A cysteine sits in a short strand near the end of this segment of Enterococcus hirae selenocysteine synthase, with a helix before it and two glutamates, an isoleucine and a threonine after it. This stretch is the target site, and the binder is an antibody Fv. Every structure and binding outcome here is predicted, not measured.

Target sequence: MLSDKIENCLNRAQILAEKLKKIEQLEVSIEKDYSTVGGGTYPESLLPTYAVTVKSKQCHAEELQRRLRKGIVPVISRVKNERNYLDMRTIFEEELHQVFVSLEKIFCEEIT

Starting binder: VH: QVQLVQSGAEVKKPGASVKVSCKASGYSLFSQFVHWVRQAPGQGLEWMGRIRMYDGETKYAPRLQDRVTMTRDTSTSTVYMELSSLRSEDTAVYYCARFVKIRFRGDLALDYWGQGTTVTVSS VL: DVVMTQSPLSLPVTLGQPASISCKSSQSLVDSKGNNLLNWFQQRPGQSPRRLIYKGSNRMSGVPDRFSGSGSGTDFTLKISRVEAEDVGVYYCMQGKGGTQTFGQGTRLEIK

Folding the sequences together gives this model.
Amino acid sequence: MLSDKIENCLNRAQILAEKLKKIEQLEVSIEKDYSTVGGGTYPESLLPTYAVTVKSKQCHAEELQRRLRKGIVPVISRVKNERNYLDMRTIFEEELHQVFVSLEKIFCEEIT
Amino acid sequence: QVQLVQSGAEVKKPGASVKVSCKASGYSLFSQFVHWVRQAPGQGLEWMGRIRMYDGETKYAPRLQDRVTMTRDTSTSTVYMELSSLRSEDTAVYYCARFVKIRFRGDLALDYWGQGTTVTVSS
Amino acid sequence: DVVMTQSPLSLPVTLGQPASISCKSSQSLVDSKGNNLLNWFQQRPGQSPRRLIYKGSNRMSGVPDRFSGSGSGTDFTLKISRVEAEDVGVYYCMQGKGGTQTFGQGTRLEIK
Repeated sequence: MLSDKIENCLNRAQILAEKLKKIEQLEVSIEKDYSTVGGGTYPESLLPTYAVTVKSKQCHAEELQRRLRKGIVPVISRVKNERNYLDMRTIFEEELHQVFVSLEKIFCEEIT
Repeated sequence: QVQLVQSGAEVKKPGASVKVSCKASGYSLFSQFVHWVRQAPGQGLEWMGRIRMYDGETKYAPRLQDRVTMTRDTSTSTVYMELSSLRSEDTAVYYCARFVKIRFRGDLALDYWGQGTTVTVSS
Repeated sequence: DVVMTQSPLSLPVTLGQPASISCKSSQSLVDSKGNNLLNWFQQRPGQSPRRLIYKGSNRMSGVPDRFSGSGSGTDFTLKISRVEAEDVGVYYCMQGKGGTQTFGQGTRLEIK
């Protein structure tokens, strides 16, 4: 995490954003942001990152955050300006598909 | 708009296998199952099984479980249904389908069906 | 192994009159939440099947209100209050309990 290049964060952001645009209910963008380094050792360290941000007209950002946290595979987001921010410094390439599936499941279910 | 496009008609001999594809275009529904349903000429509907795109989890109708295999390719948003040891009774139109309810929009329930694939098994 | 039995298998009806189709399941279709996992499908001549009813009594979007489903447990009924020419086709019940699905034999509705 600390050694990850900002360019890699952007690459993962681009991949995830293209996946998330396939969810009709979501408005998707990419923004520059800063990560606060977890673990308490560097509480004042801010690392440049990219975030994939999402907004739904049908589901408020706080409710979407709650549902993402409570999923089978929890997804952590920050809420700012009525959007959910997915920090790409903390979401690795092998996790991108599962993040997409977790978001898709919030907006669709099976008819049984 | 979601659309399910299936592979073309097939003619097979008894004892052979057939593999039918179903490709999603438009929005992808990776968290949902793709179902396979077949219909022999002049007969009713028979559910064959289902597969989930993101993890490949399958469940098959007990009557077919020994002969049916469903797989998927996540990079192309395509599912496959393979039926082995074909018999003349397997002559049918084969459909893929998705059965979804859109949340937060007043329980909007939507079914998507492929166009159907005719498989003919004859000597 | 859930067996679904429809009656009648052939149903001639006069235009404007009601129609009623019965579906019986060999096992209860009630799930742990109390839902009846019973569906009704319509297949018009030359067309793909179309779901009319889910969870025993809920109409799909765009289905006219002359179609209604009722019943619970093992006994279910589809009613058409006033049959129209466009209602010609075959009607199937289908159970969705336990992650498998089973269609009934079908009921062919025809205009006298």

Binder residues carry H: or L: for the heavy or light chain, and target residues have no prefix. Numbering runs sequentially along each chain. At the start, CDR-H1 lies across Glu104 and Cys108, CDR-H3 pairs its backbone with Phe107, Glu109 and Ile111, and the light chain cradles Ile111 and Thr112. Each variant is made from, and compared with, the best design so far, the incumbent.

Where H:Y27Q + H:Q32L is made, predicted affinity climbs. H:Gln27 keeps only Glu24 of the tyrosine's partners. H:Leu32 gives up hydrogen bonds to the target backbone but lies along Cys108, Glu109 and Glu110, while H:Arg103 gains a salt bridge to Glu109. Nonpolar cover may suit this strand, though either mutation could be responsible. Both are carried forward.

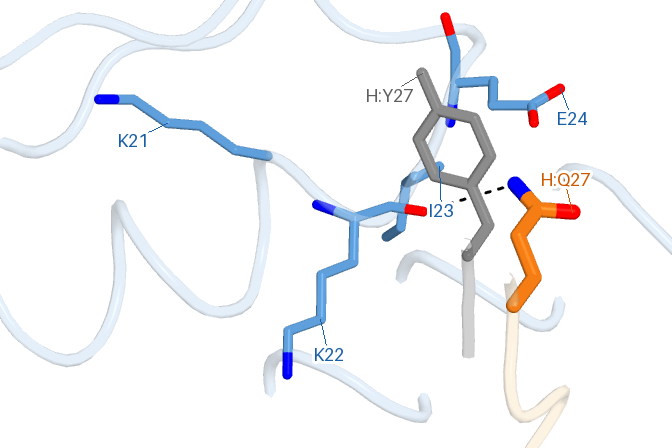
H:Y27Q beside target Lys22, Ile23 and Glu24, with the old side chain gray, the new one orange and target residues blue. These views use one predicted model apiece and draw its polar contacts as dashes; the text counts only contacts that most of the models share.

With H:Y54A + L:Y54W + L:G96A, the binder is expected to bind about as tightly. H:Ala54 loses His97 and a hydrogen bond to Gln98 but keeps Val101. L:Trp54 still covers Ile111, and the added methyl of L:Ala96 meets Thr112. Losses and gains may cancel, and the incumbent stays.

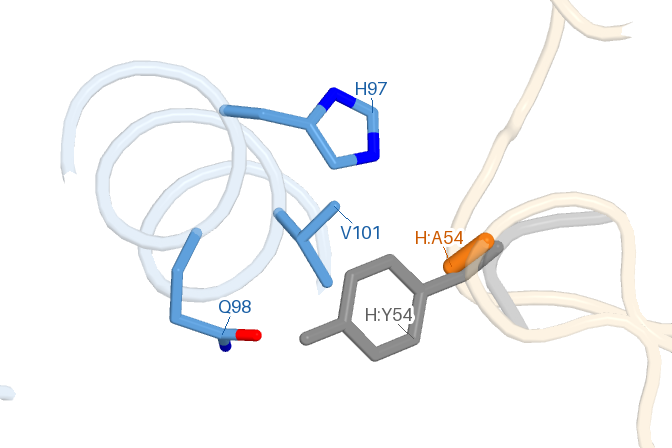
H:Y54A beside target His97, Gln98 and Val101.

Next comes H:L32G + H:R103F, predicted to be a far looser binder than the incumbent. No reliable complex emerges, so only the old contacts offer clues. Glycine removes the side chain covering the strand, and phenylalanine cannot reproduce the arginine's salt bridge or its hydrogen bonds to the Lys105 and Ile106 backbone. Neither is kept.

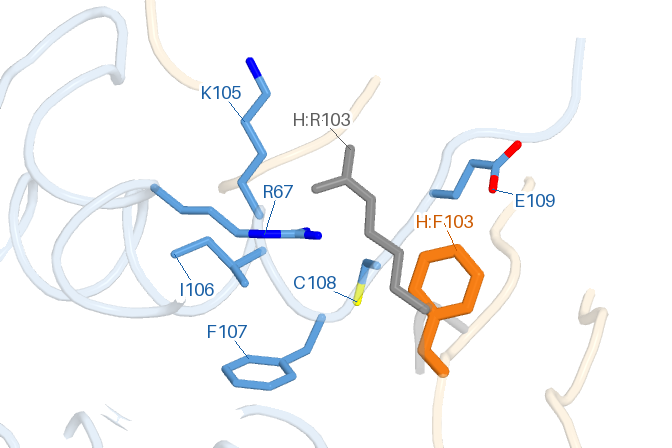
H:R103F beside target Arg67 and Lys105 through Glu109.

H:S31A + L:L37N leaves modelled binding flat. H:Ala31 loses the hydroxyl's hydrogen bond to Glu104 but keeps the backbone one, and L:Asn37 adds a hydrogen bond to Thr112. The hydroxyl seems dispensable, unless the new bond compensates. The incumbent stands.

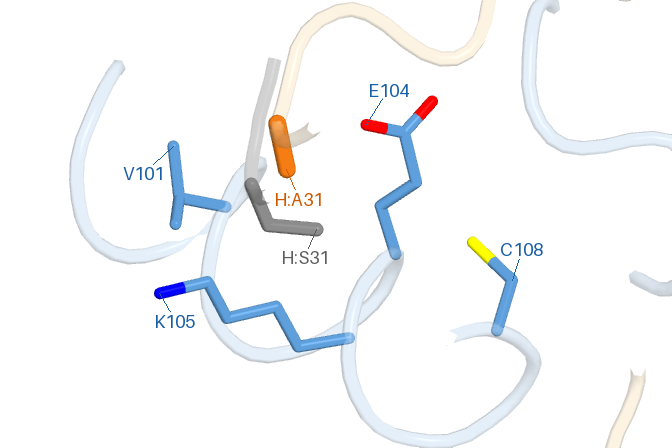
H:S31A beside target Val101, Glu104, Lys105 and Cys108.

Where H:F30Q + H:S31E + H:L32N is made, predicted affinity falls steeply, and the binder cannot be placed with confidence. Polar amides replace the ring against His97 and Phe100 and the leucine on the strand, while a negative charge arrives beside Glu104. Any of these could hurt, and all are dropped.

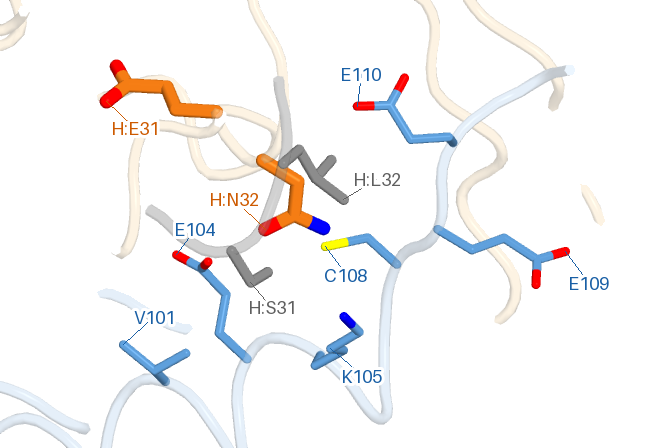
H:S31E + H:L32N near target Glu104 and Cys108, with the variant laid onto the earlier design's pose.

With H:F33R + H:H35K + H:L110F, the binder is expected to bind less tightly. H:Arg33 and H:Lys35 both form salt bridges to Glu110, but position 33 loses its backbone hydrogen bond there, and H:Phe110 finds no lasting partner. The bridges may not repay the cost of crowding positive charges and stripping their water. The incumbent remains.

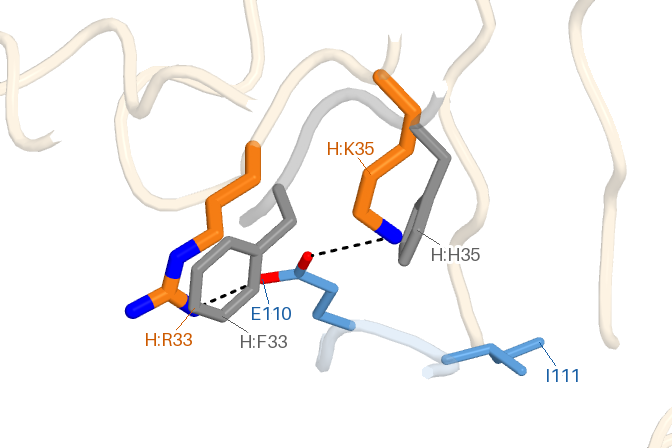
H:F33R + H:H35K beside target Glu110 and Ile111.

The variant H:L29T + H:S31Q + H:L32P is a far looser binder by prediction. H:Thr29 only grazes Lys22, H:Gln31 disengages, and H:Pro32 leaves the strand to brush Glu104. Neighbouring H:Phe30 and H:Phe33 lose their backbone hydrogen bonds to Glu104 and Glu110. This suggests a displaced loop, plausibly aided by proline's restricted backbone. The variant is discarded.

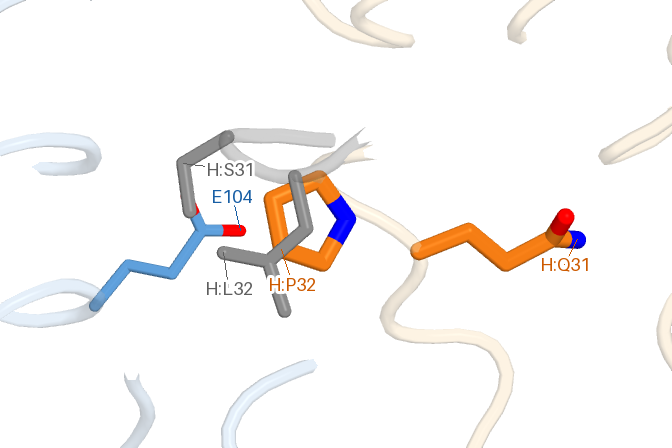
H:L32P + H:S31Q near target Glu104, with the old binder laid onto the new pose.

H:V100D + L:M60I takes computed binding down. H:Asp100 puts a carboxylate near Glu109, and L:Ile60 loses the methionine's contact with Ile111. Other residues gain contacts with Ile111, but H:Gln27 leaves Glu24 and H:Phe33 loses its backbone bond. Repulsion and lost packing are both plausible causes, and neither mutation is retained.

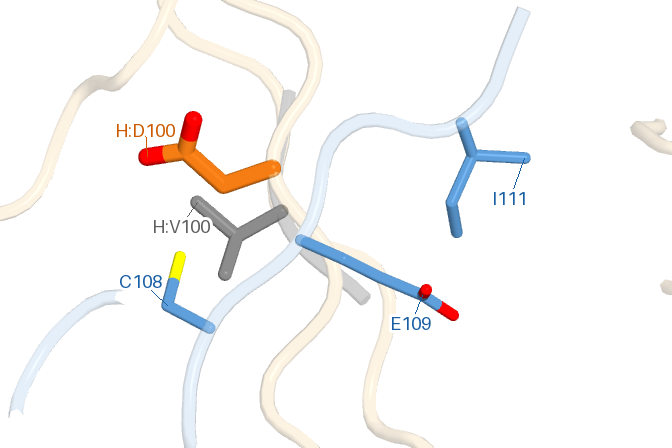
H:V100D beside target Cys108, Glu109 and Ile111.

Where H:S31V + H:F99S + H:R103K is made, predicted affinity drops sharply, with no dependable structure to explain why. Serine removes a ring near Ile111. Lysine keeps the positive charge but lacks arginine's branched array of hydrogen-bond donors, which may matter at the helix end. The three effects cannot be separated, and the incumbent stays.

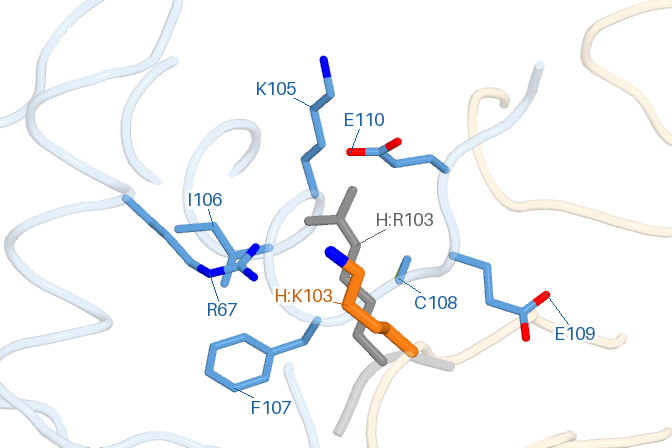
H:R103K beside target Arg67 and Lys105 through Glu110.

With H:S31G + H:F104R, the binder is expected to hold less tightly. H:Gly31 retains only its backbone bond to Glu104. H:Phe104 nestles among Gln58, Cys59, Arg67, Ile106 and Phe107, whereas the arginine abandons that pocket for a salt bridge to Glu24. That looks like a poor trade for a sheltered ring, and the pair is set aside.

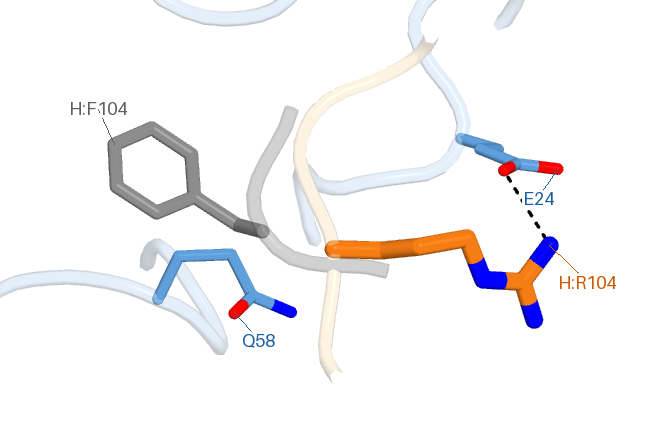
H:F104R with target Glu24 and Gln58, with the old binder laid onto the new pose.

Next is H:L32I + L:Q101G, modelled as about as tight a binder as the incumbent, which stays. H:Ile32 covers the same strand residues as leucine, suggesting that either branched hydrocarbon fits. Light-chain position 101 has no persistent target contact in either form.

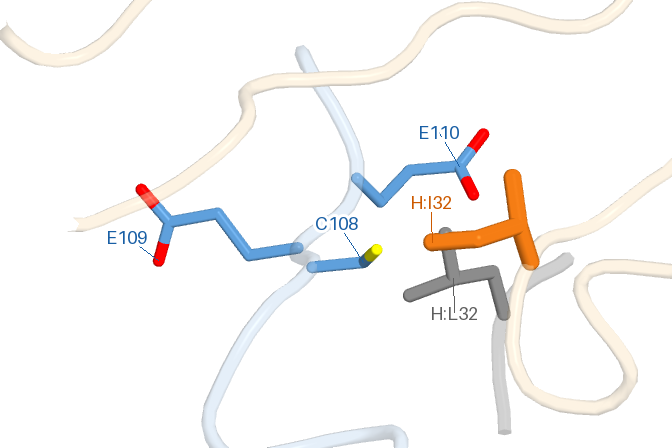
H:L32I beside target Cys108, Glu109 and Glu110.

H:L29F + H:F99Y + H:I102L brings predicted binding up. The larger H:Phe29 rests against Cys108, which leucine only skims. H:Tyr99 keeps the backbone pairing with Ile111 and also presses against it, while H:Leu102 remains peripheral. Fuller nonpolar contact probably explains the gain, and all three enter the incumbent.

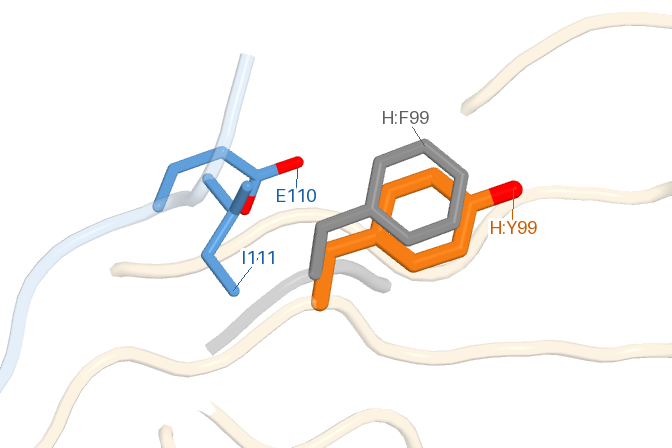
H:F99Y beside target Glu110 and Ile111.

Where H:R105Q + H:L110E + L:G99S is made, computed affinity is essentially preserved. H:Gln105 leans on Gln58 as arginine does, so that contact apparently needs no charge. H:Glu110 still just brushes Ile111, and L:Ser99 has no stable partner. None is adopted.

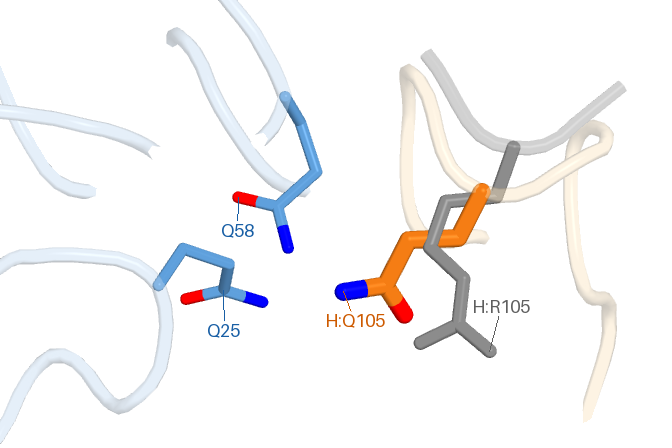
H:R105Q beside target Gln25 and Gln58.

With H:Y99F + H:L108I + H:L110E, the binder is expected to bind about as tightly. H:Phe99 now makes the same contacts with Ile111 as tyrosine, and the other two positions contribute little or no contact. The tyrosine hydroxyl therefore seems an unlikely source of the earlier gain. The incumbent is unchanged.

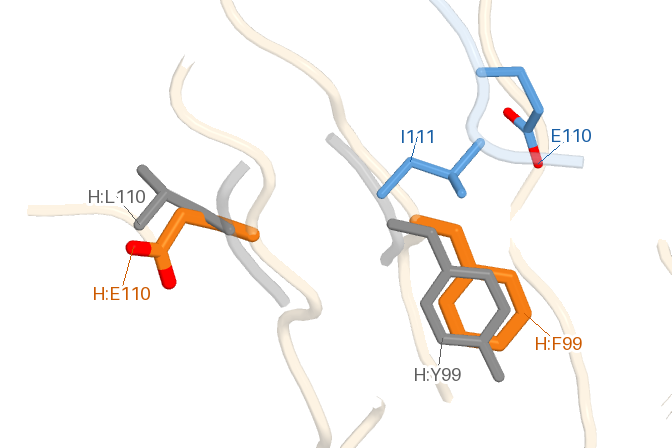
H:Y99F + H:L110E beside target Glu110 and Ile111.

The variant H:Y99R + H:K101L is predicted to be a looser binder. H:Arg99 still touches Ile111 but loses the backbone pairing. H:Leu101 keeps its backbone bond to Glu109 and reaches Ile111, yet cannot form the lysine's salt bridge. Either lost interaction could outweigh the added packing, and both mutations are dropped.

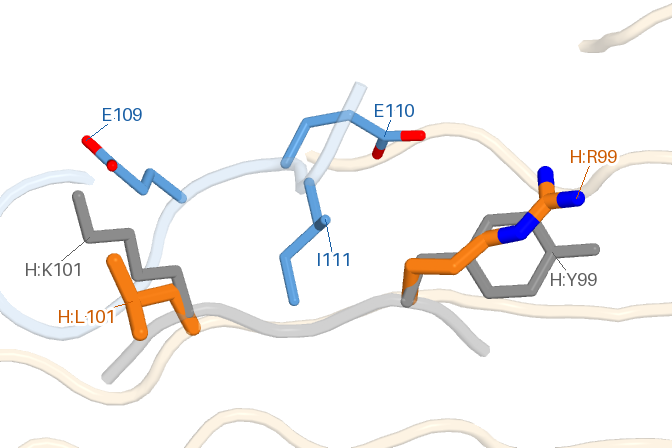
H:K101L + H:Y99R beside target Glu109, Glu110 and Ile111.

H:S28T + H:S31V + H:Y54I moves modelled binding up. H:Val31 trades the serine's side-chain hydrogen bond for packing across Val101, Glu104 and Lys105, keeping the backbone bond. H:Ile54 holds His97 and exchanges Val101 for Phe100, H:Thr28 stays unengaged, and H:Arg103 gains a bond to the Cys108 backbone. The helix face seems to suit compact hydrocarbons, so the earlier drop involving H:S31V probably comes from its companions. All three are kept.

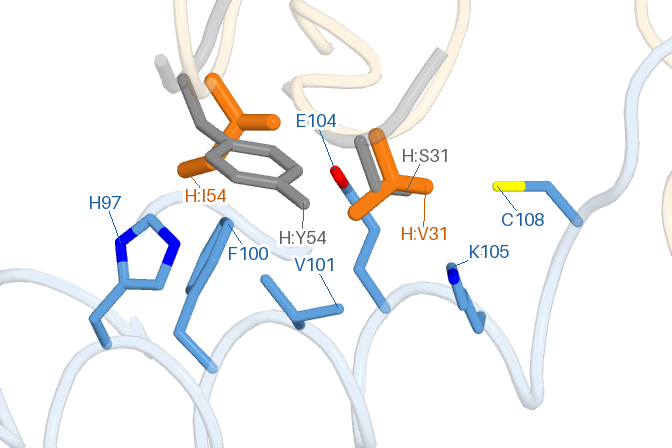
H:S31V + H:Y54I beside target His97, Phe100, Val101, Glu104 and Lys105.

The best design overall carries H:Y27Q + H:S28T + H:L29F + H:S31V + H:Q32L + H:Y54I + H:F99Y + H:I102L. It is predicted to bind far better than the start, through a confidently modelled interface.

Its sequence: VH: QVQLVQSGAEVKKPGASVKVSCKASGQTFFVLFVHWVRQAPGQGLEWMGRIRMIDGETKYAPRLQDRVTMTRDTSTSTVYMELSSLRSEDTAVYYCARYVKLRFRGDLALDYWGQGTTVTVSS VL: DVVMTQSPLSLPVTLGQPASISCKSSQSLVDSKGNNLLNWFQQRPGQSPRRLIYKGSNRMSGVPDRFSGSGSGTDFTLKISRVEAEDVGVYYCMQGKGGTQTFGQGTRLEIK

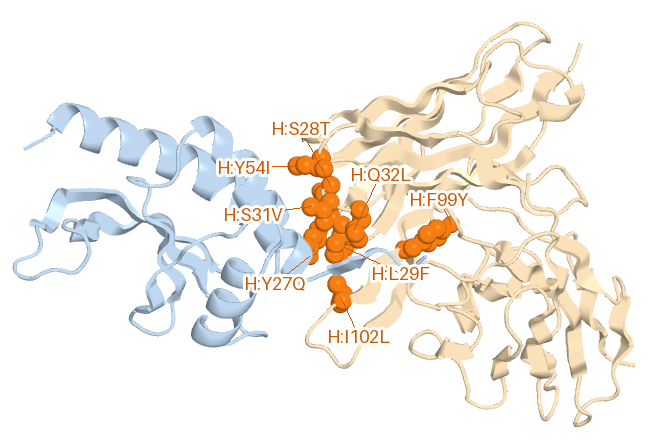
The whole final complex, target pale blue and binder pale orange, with side chains that differ from the start as orange spheres.

The predictions favor a binder that hydrogen-bonds along the target's terminal strand and surrounds it with nonpolar side chains. On the heavy chain, that means phenylalanine at 29 and leucine or isoleucine at 32 against Cys108, an aromatic ring at 99 against Ile111, and H:Phe30, H:Val31 and H:Ile54 on the helix. They also favor keeping H:Phe33 on Glu110, H:Lys101 paired with Glu109, H:Arg103 at the helix end, H:Phe104 in its pocket, and the light chain's cover over Ile111.

They disfavor variants with glycine, proline or asparagine at heavy-chain position 32, acids beside Glu104 or Glu109, or arginine in place of the interface rings, even when a salt bridge results. Because every mutation arrives with others, each of these preferences remains an inference.